Researcher: A phenylalanine on a loop, beside strands rich in methionine, marks this site on a TfoX N-terminal domain-containing protein from Bacteroidota.

The target sequence is: MAFDEKMADRVREIIAPAAKKVEEKKMFGGLCFMVNDKMCVGVKAETVMLRLDPAHVDTLLEEEGCTQMVMGDRIAKGYVFVDNTVLRTKKQLEHWIKMALEYNKIAPPSKKK

The starting design, a helical minibinder of 69 residues, is: SESEEELELRRIKKELRQYIREFKKNPPSASEIEAVFFMVPPAARKSPEARRLVKELFAVLDKAKAANQ

Predicted complex (target, then binder):
Amino acid sequence: MAFDEKMADRVREIIAPAAKKVEEKKMFGGLCFMVNDKMCVGVKAETVMLRLDPAHVDTLLEEEGCTQMVMGDRIAKGYVFVDNTVLRTKKQLEHWIKMALEYNKIAPPSKKK
Amino acid sequence: SESEEELELRRIKKELRQYIREFKKNPPSASEIEAVFFMVPPAARKSPEARRLVKELFAVLDKAKAANQ
């Protein structure tokens, strides 16, 4: 029901030294990491949601445990879910989180200016 | 007994109603709008009532987003 707190700790350790403005928001049983006022990483019970460069997503969807996010009548381009079972090691997790952090630097802001 | 799926859906609906009330009263920031749009779970689409609540919440968020222009 709740998000994976150990995964959240692991994600936090990677994000905190790499980003200047980080906010954590709990919602709908998950934990959302907002970086520079933009969605970056979401931690759920058994998956991690990531905002990635849309240009790379088709290739990344071929990796084991990575699936496309779909939201009703809205296409969530650049958003993927990665299963916790392929995030067991630090290097596996850093692979995904670093890509999300790199995209976050150039991603459009949520709105405004 | 109630299934885990039924309990989760009830919890989701409660949280949707809470955000609708809160955001009508205190319009959300840009970062809050973004987070809600992406954190609403797929399970919220499994119930007609939950789908209606999602539509209402997104309308509230869209209104708040437009007001920031």

How are mutants compared?

Modeller: Each is built on the running best and judged against it. All structures, and all verdicts on whether binding rises, falls or holds, are computed rather than measured.

Researcher: Both chains have a Met39. What does valine in place of the binder's Met39 do?

Modeller: This helix 2 methionine lies against target Met27, Gly30 and Cys32. The mutant underperforms in silico, with no reliable bound structure. Valine is hydrophobic too, but probably too short to reach the same surface.

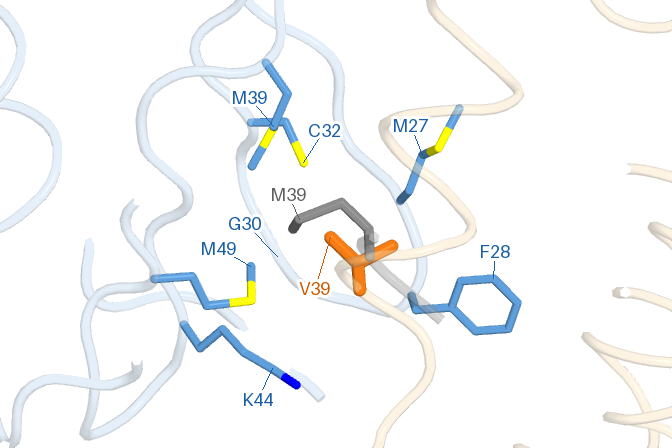
Valine (orange) in place of binder Met39 (gray), with target residues in blue, including Met27, Gly30 and Cys32. In every panel, a dashed line is a polar contact in that particular model; some don't hold up in repeat predictions, and the text doesn't count them.

Researcher: And glycine in place of that Met39?

Modeller: Removing the same side chain altogether is predicted to weaken binding. The complex is again uncertain, but glycine presumably leaves a gap and may loosen the helix.

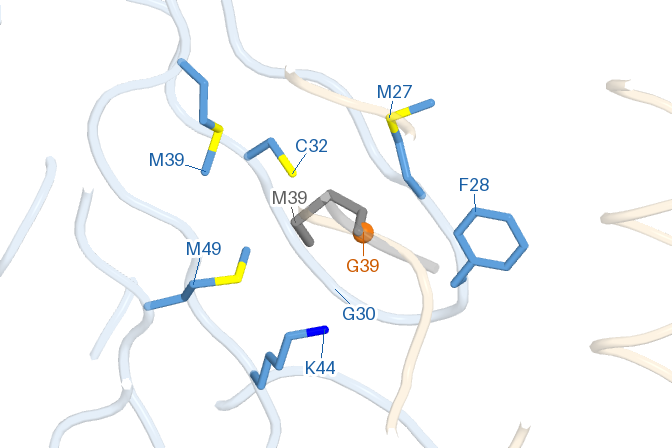
Glycine in place of binder Met39, with target Met27, Gly30 and Cys32.

Researcher: What about methionine in place of Tyr19?

Modeller: Tyr19, on helix 1, rests against target Met27 and Phe28. Predicted binding is about unchanged, so tyrosine stays. Methionine touches only Phe28, suggesting that an aromatic ring is optional here.

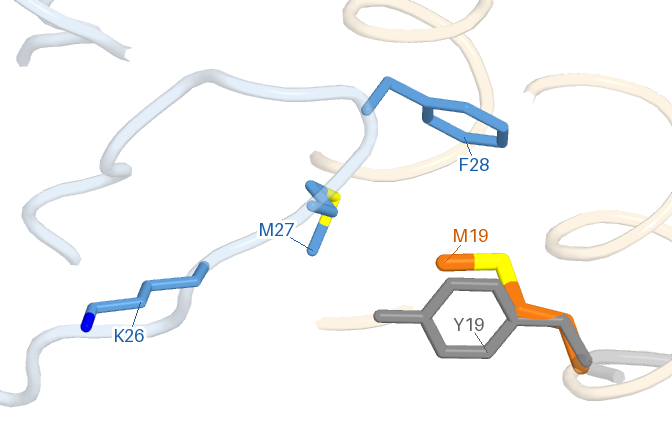
Methionine in place of Tyr19, with target Met27 and Phe28.

Researcher: And glutamate in place of Tyr19?

Modeller: Trading that same ring for an acid underperforms in silico. No dependable pose emerges, though a charge beside the target's nonpolar Phe28 is probably costly to strip of water.

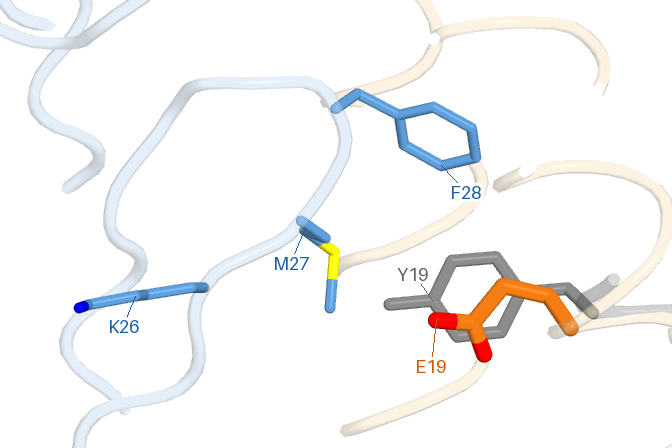
Glutamate in place of Tyr19, with target Lys26, Met27 and Phe28.

Researcher: Suppose we combine leucine in place of Ala30, glutamine in place of Met39 and lysine in place of Arg45.

Modeller: Ala30 grazes target Ser110 and Lys111, Arg45 skims target Val70, Met71 and Gly72, and binder Met39 covers the patch around target Cys32. The combination is predicted to weaken binding and leaves the pose uncertain. Polar glutamine on a nonpolar patch is a plausible cause, but the mutations cannot be separated.

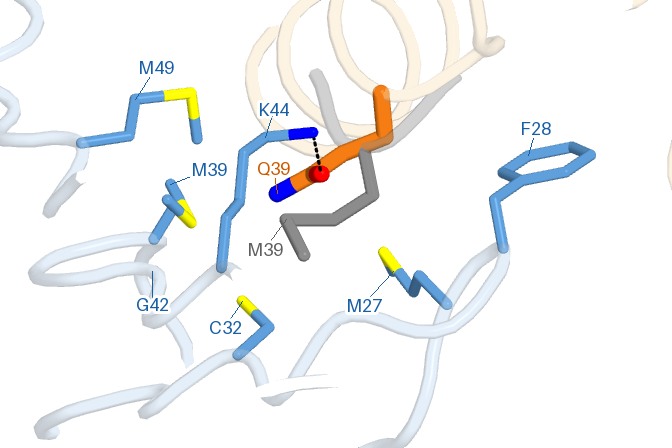
Glutamine in place of binder Met39, with target Met27, Cys32 and Met49.

Researcher: How about tryptophan in place of Glu4, with leucine in place of both Glu15 and Tyr19?

Modeller: Glu4 has no lasting target contact. Glu15 and Tyr19 both lean on target Phe28, and Glu15 hydrogen-bonds to its backbone. In silico, this mutant underperforms, with no trustworthy placement. Leucine's side chain cannot make that hydrogen bond, which may contribute.

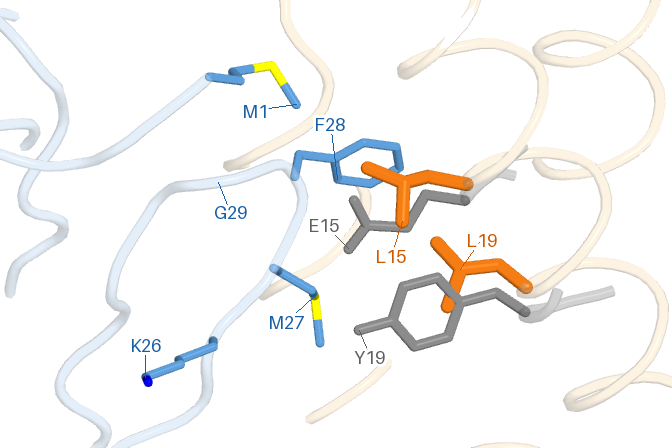
Leucine in place of Glu15 and Tyr19, with target Met27, Phe28 and Gly29.

Researcher: What does leucine in place of Tyr19 do alone?

Modeller: Replacing the ring beside target Met27 and Phe28 preserves predicted binding, and the running best stands. Leucine still meets Phe28. The preceding loss therefore probably involves the mutations at binder positions 4 or 15.

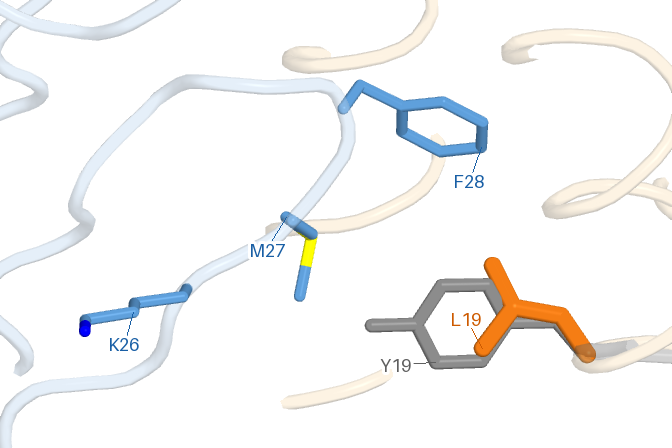
Leucine in place of Tyr19, with target Met27 and Phe28.

Researcher: Consider lysine in place of Ser31, tyrosine in place of Glu32 and tryptophan in place of Ala35.

Modeller: Along helix 2, Ser31 contacts target Asp37, Glu32 brushes target Lys25, and Ala35 sits on target Met27. The trio underperforms in silico. Its bound arrangement is unresolved; the larger side chains may crowd this face, though none can be singled out.

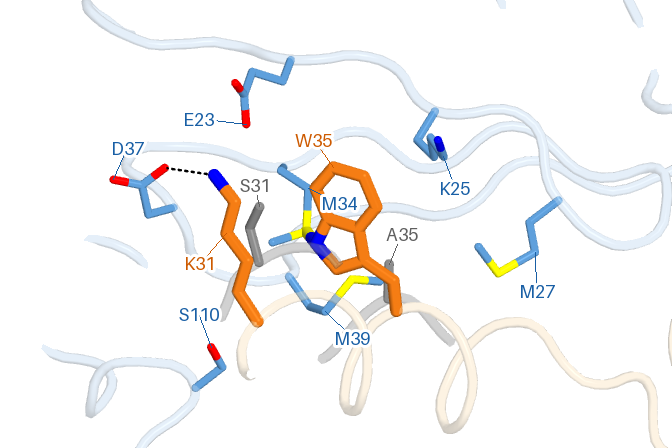
Tryptophan in place of Ala35 and lysine in place of Ser31, with target Met27, Met34 and Asp37.

Researcher: What happens with asparagine in place of Asp62?

Modeller: Asp62, on helix 4, forms a salt bridge with target Arg74. The mutant performs comparably in silico and is not kept. Asparagine has no persistent target contact, so the bridge appears dispensable.

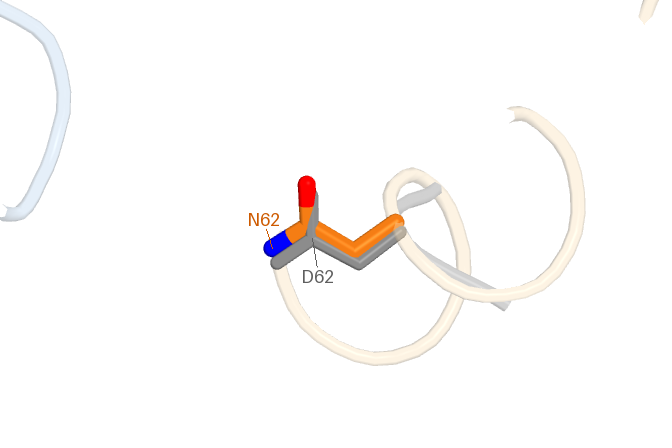
Asparagine in place of Asp62, with the old binder overlaid on the new pose and no target residue near enough to draw.

Researcher: And valine in place of Phe38?

Modeller: Phe38, on helix 2, presses against target Met69, Met71 and Tyr79. The mutation is predicted to strengthen binding and joins the running best. Valine nestles among target Met39, Met49, Met69 and Tyr79. Elsewhere, binder Glu34 gains packing against target Tyr79, while binder Tyr19 leaves target Met27. A compact hydrophobic group may let the helix settle better among the flexible methionines.

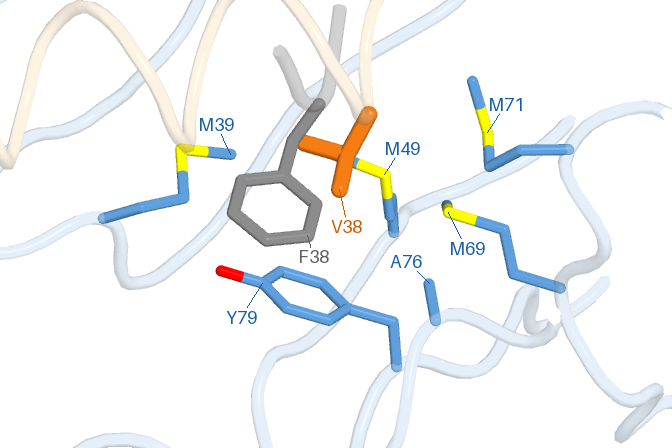
Valine in place of Phe38, with target Met39, Met49, Met69 and Tyr79.

Researcher: What about aspartate in place of Glu34?

Modeller: Glu34, on helix 2, touches target Met39, forms a salt bridge with target Arg51 and hydrogen-bonds to target Tyr79. Computed binding holds about level, so glutamate remains. The shorter aspartate scarcely reaches those partners, but binder Phe37 gains contact with target Met71, perhaps compensating.

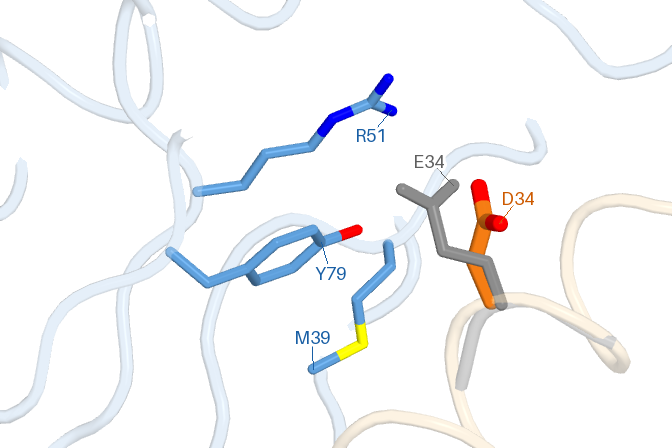
Aspartate in place of Glu34, with target Met39, Arg51 and Tyr79.

Researcher: And glutamine in place of Glu15?

Modeller: Glu15, on helix 1, now lies against target Met27 and Phe28, still bonded to the latter's backbone. Glutamine underperforms in silico. It touches Phe28 but loses the hydrogen bond and Met27. Since the sizes are similar, the carboxylate, a stronger hydrogen-bond acceptor, seems to matter.

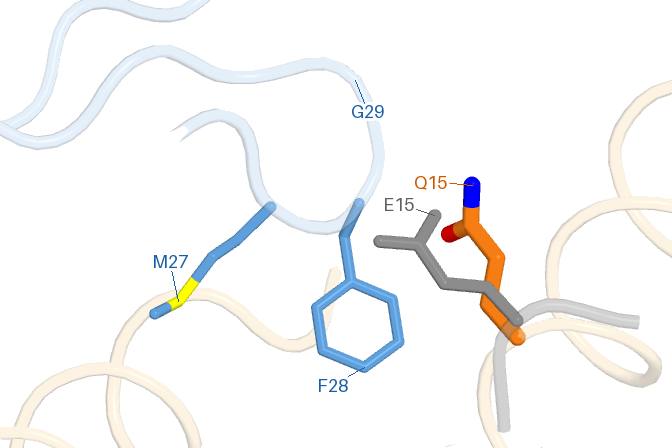
Glutamine in place of Glu15, with target Met27, Phe28 and Gly29.

Researcher: How does glycine in place of Ser31 fare?

Modeller: In the running best, Ser31 only skims target Met34, Asp37, Lys38 and Ser110. The mutant outperforms in silico and is carried forward. Glycine itself just grazes Met34 and Asp37, but binder Ala35, a turn along, gains contact with target Met39. Losing the side chain may allow a closer approach.

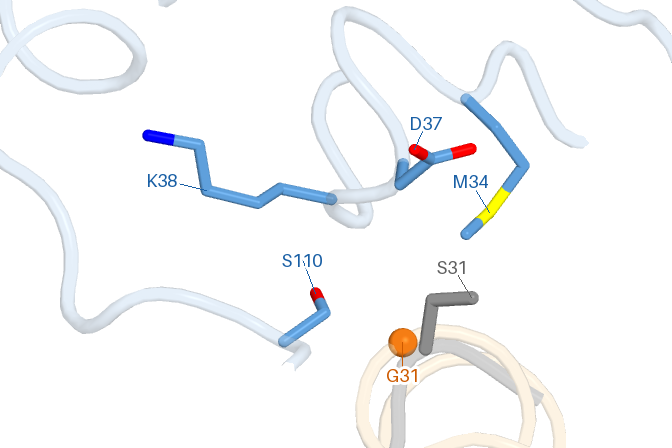
Glycine in place of Ser31, with target Met34, Asp37, Lys38 and Ser110.

Researcher: And next door, glycine in place of Ala30?

Modeller: Ala30 makes glancing contact with target Ser110. The prediction is essentially unchanged, and alanine stays. Glycine is equally peripheral, and binder Ala35 loses its contact with target Met39, so glycine's benefit seems to depend on position.

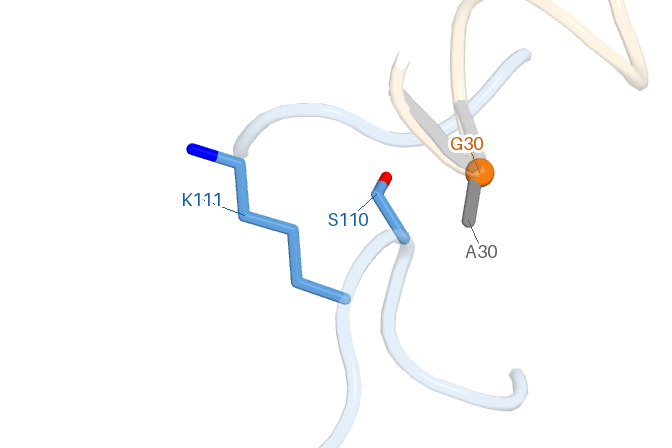
Glycine in place of Ala30, with target Ser110 and Lys111.

Researcher: Take methionine in place of Leu16, arginine in place of Glu32 and glycine in place of Ala50.

Modeller: Leu16, on helix 1, touches target Phe28, Glu32 now forms a salt bridge with target Lys25, and Ala50, on helix 4, has no stable target contact. Together the mutations are predicted to strengthen binding, and all enter the running best. Met16 keeps the Phe28 contact, Gly50 gains none, and binder Glu8 parts from target Met1. Arg32 bridges to target Glu23 and Asp37, despite the like charge of Lys25 nearby. Those bridges may explain the gain, but no mutant isolates them.

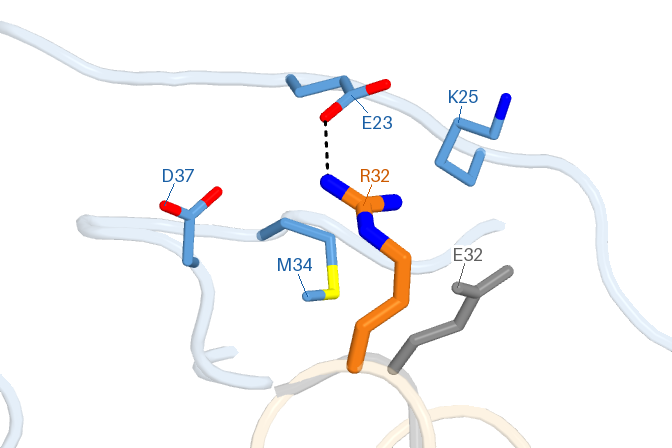
Arginine in place of Glu32, with target Glu23, Lys25 and Asp37.

Researcher: What does threonine in place of Glu15 do?

Modeller: Glu15 still contacts target Met27 and Phe28, with its backbone hydrogen bond. The mutation is predicted to weaken binding. Threonine retains only the packing against Phe28, which binder Ile12 now also touches. It is probably too short to supply the bond.

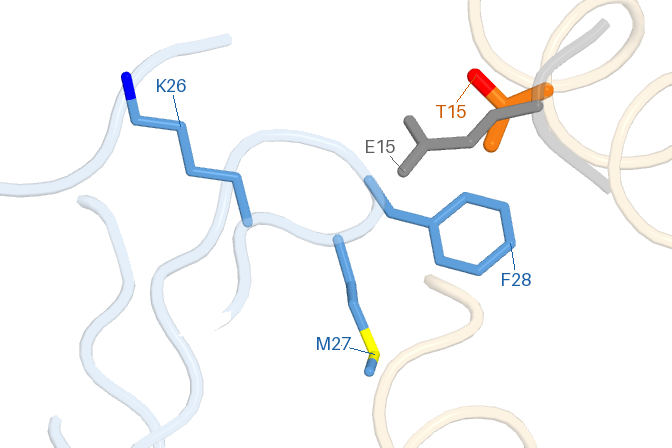
Threonine in place of Glu15, with target Lys26, Met27 and Phe28.

Researcher: How about methionine in place of Phe37, alanine in place of Val38 and isoleucine in place of Val40?

Modeller: Phe37 meets target Met71, Val38 sits among target Met49, Met69, Met71 and Tyr79, and Val40, in a loop, touches target Phe28. This mutant underperforms in silico. Met37 and Ile40 keep their partners, but Ala38 retains only Tyr79, to which binder Glu34 loses its hydrogen bond. Binder Ile12 and Met39 gain contact with Phe28. Alanine may underfill the hollow, although the other mutations could contribute.

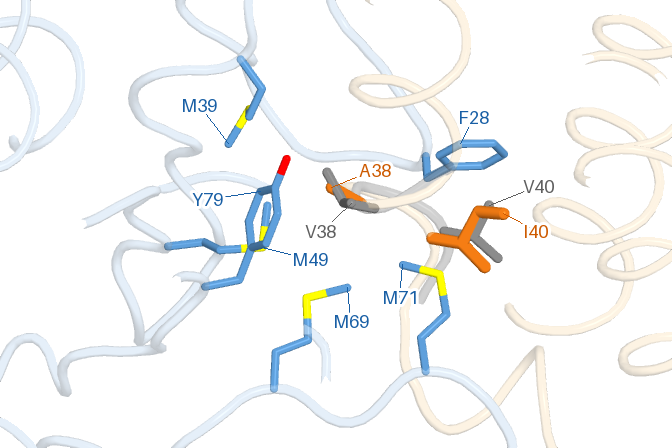
Alanine in place of Val38 and isoleucine in place of Val40, with target Phe28, Met49, Met69 and Tyr79.

Researcher: And histidine in place of Tyr19?

Modeller: Tyr19 now rests on target Phe28 alone. The mutant roughly ties in silico, so tyrosine is retained. Histidine hardly reaches Phe28, while binder Ile12 comes into contact with it, so neighbours may share the job of covering that ring.

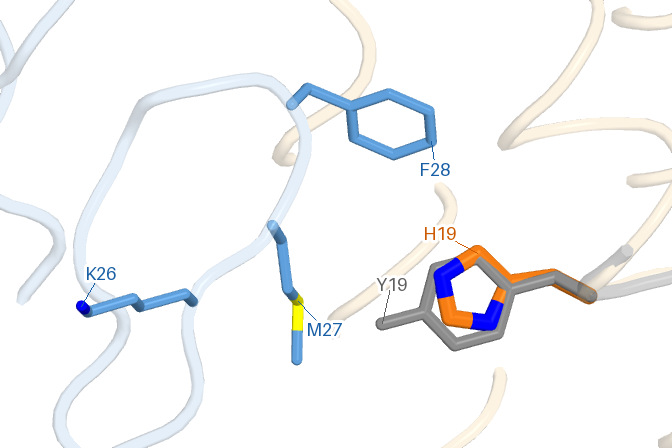
Histidine in place of Tyr19, with target Lys26, Met27 and Phe28.

Researcher: Which design is best overall?

Modeller: The one carrying Met16, Gly31, Arg32, Val38 and Gly50. It far outperforms the starting design in silico, and its interface is confidently predicted.

Its sequence is: SESEEELELRRIKKEMRQYIREFKKNPPSAGRIEAVFVMVPPAARKSPEGRRLVKELFAVLDKAKAANQ

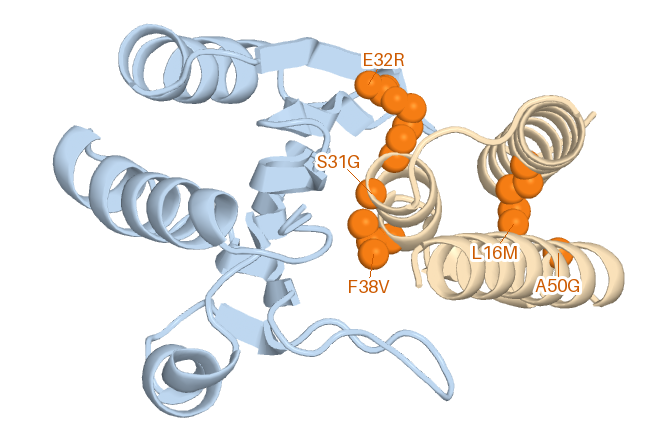
The whole final complex, with the target pale blue, the binder pale orange and side chains that differ from the start as orange spheres.

Researcher: So what does this target want from a binder?

Modeller: The predictions favor surrounding target Phe28 with largely nonpolar side chains, here binder Met16, Tyr19, Val36, Val40 and Pro41, while binder Glu15 hydrogen-bonds to its backbone. Binder position 19 also accepts methionine, leucine or histidine.

On binder helix 2, they favor a long, flexible methionine at 39, reaching target Met27 and Cys32, a compact valine at 38 among the target's methionines, and glycine at 31. Arginine at 32, facing target Glu23 and Asp37, is supported only as part of a combination. The salt bridges from binder Glu34 and Asp62 appear less important.

They disfavor shortening binder Met39, exchanging Glu15 for glutamine or threonine, and putting glutamate at 19. Less certainly, because those mutations come in groups, they also argue against alanine at 38 and added bulk at 31 and 35.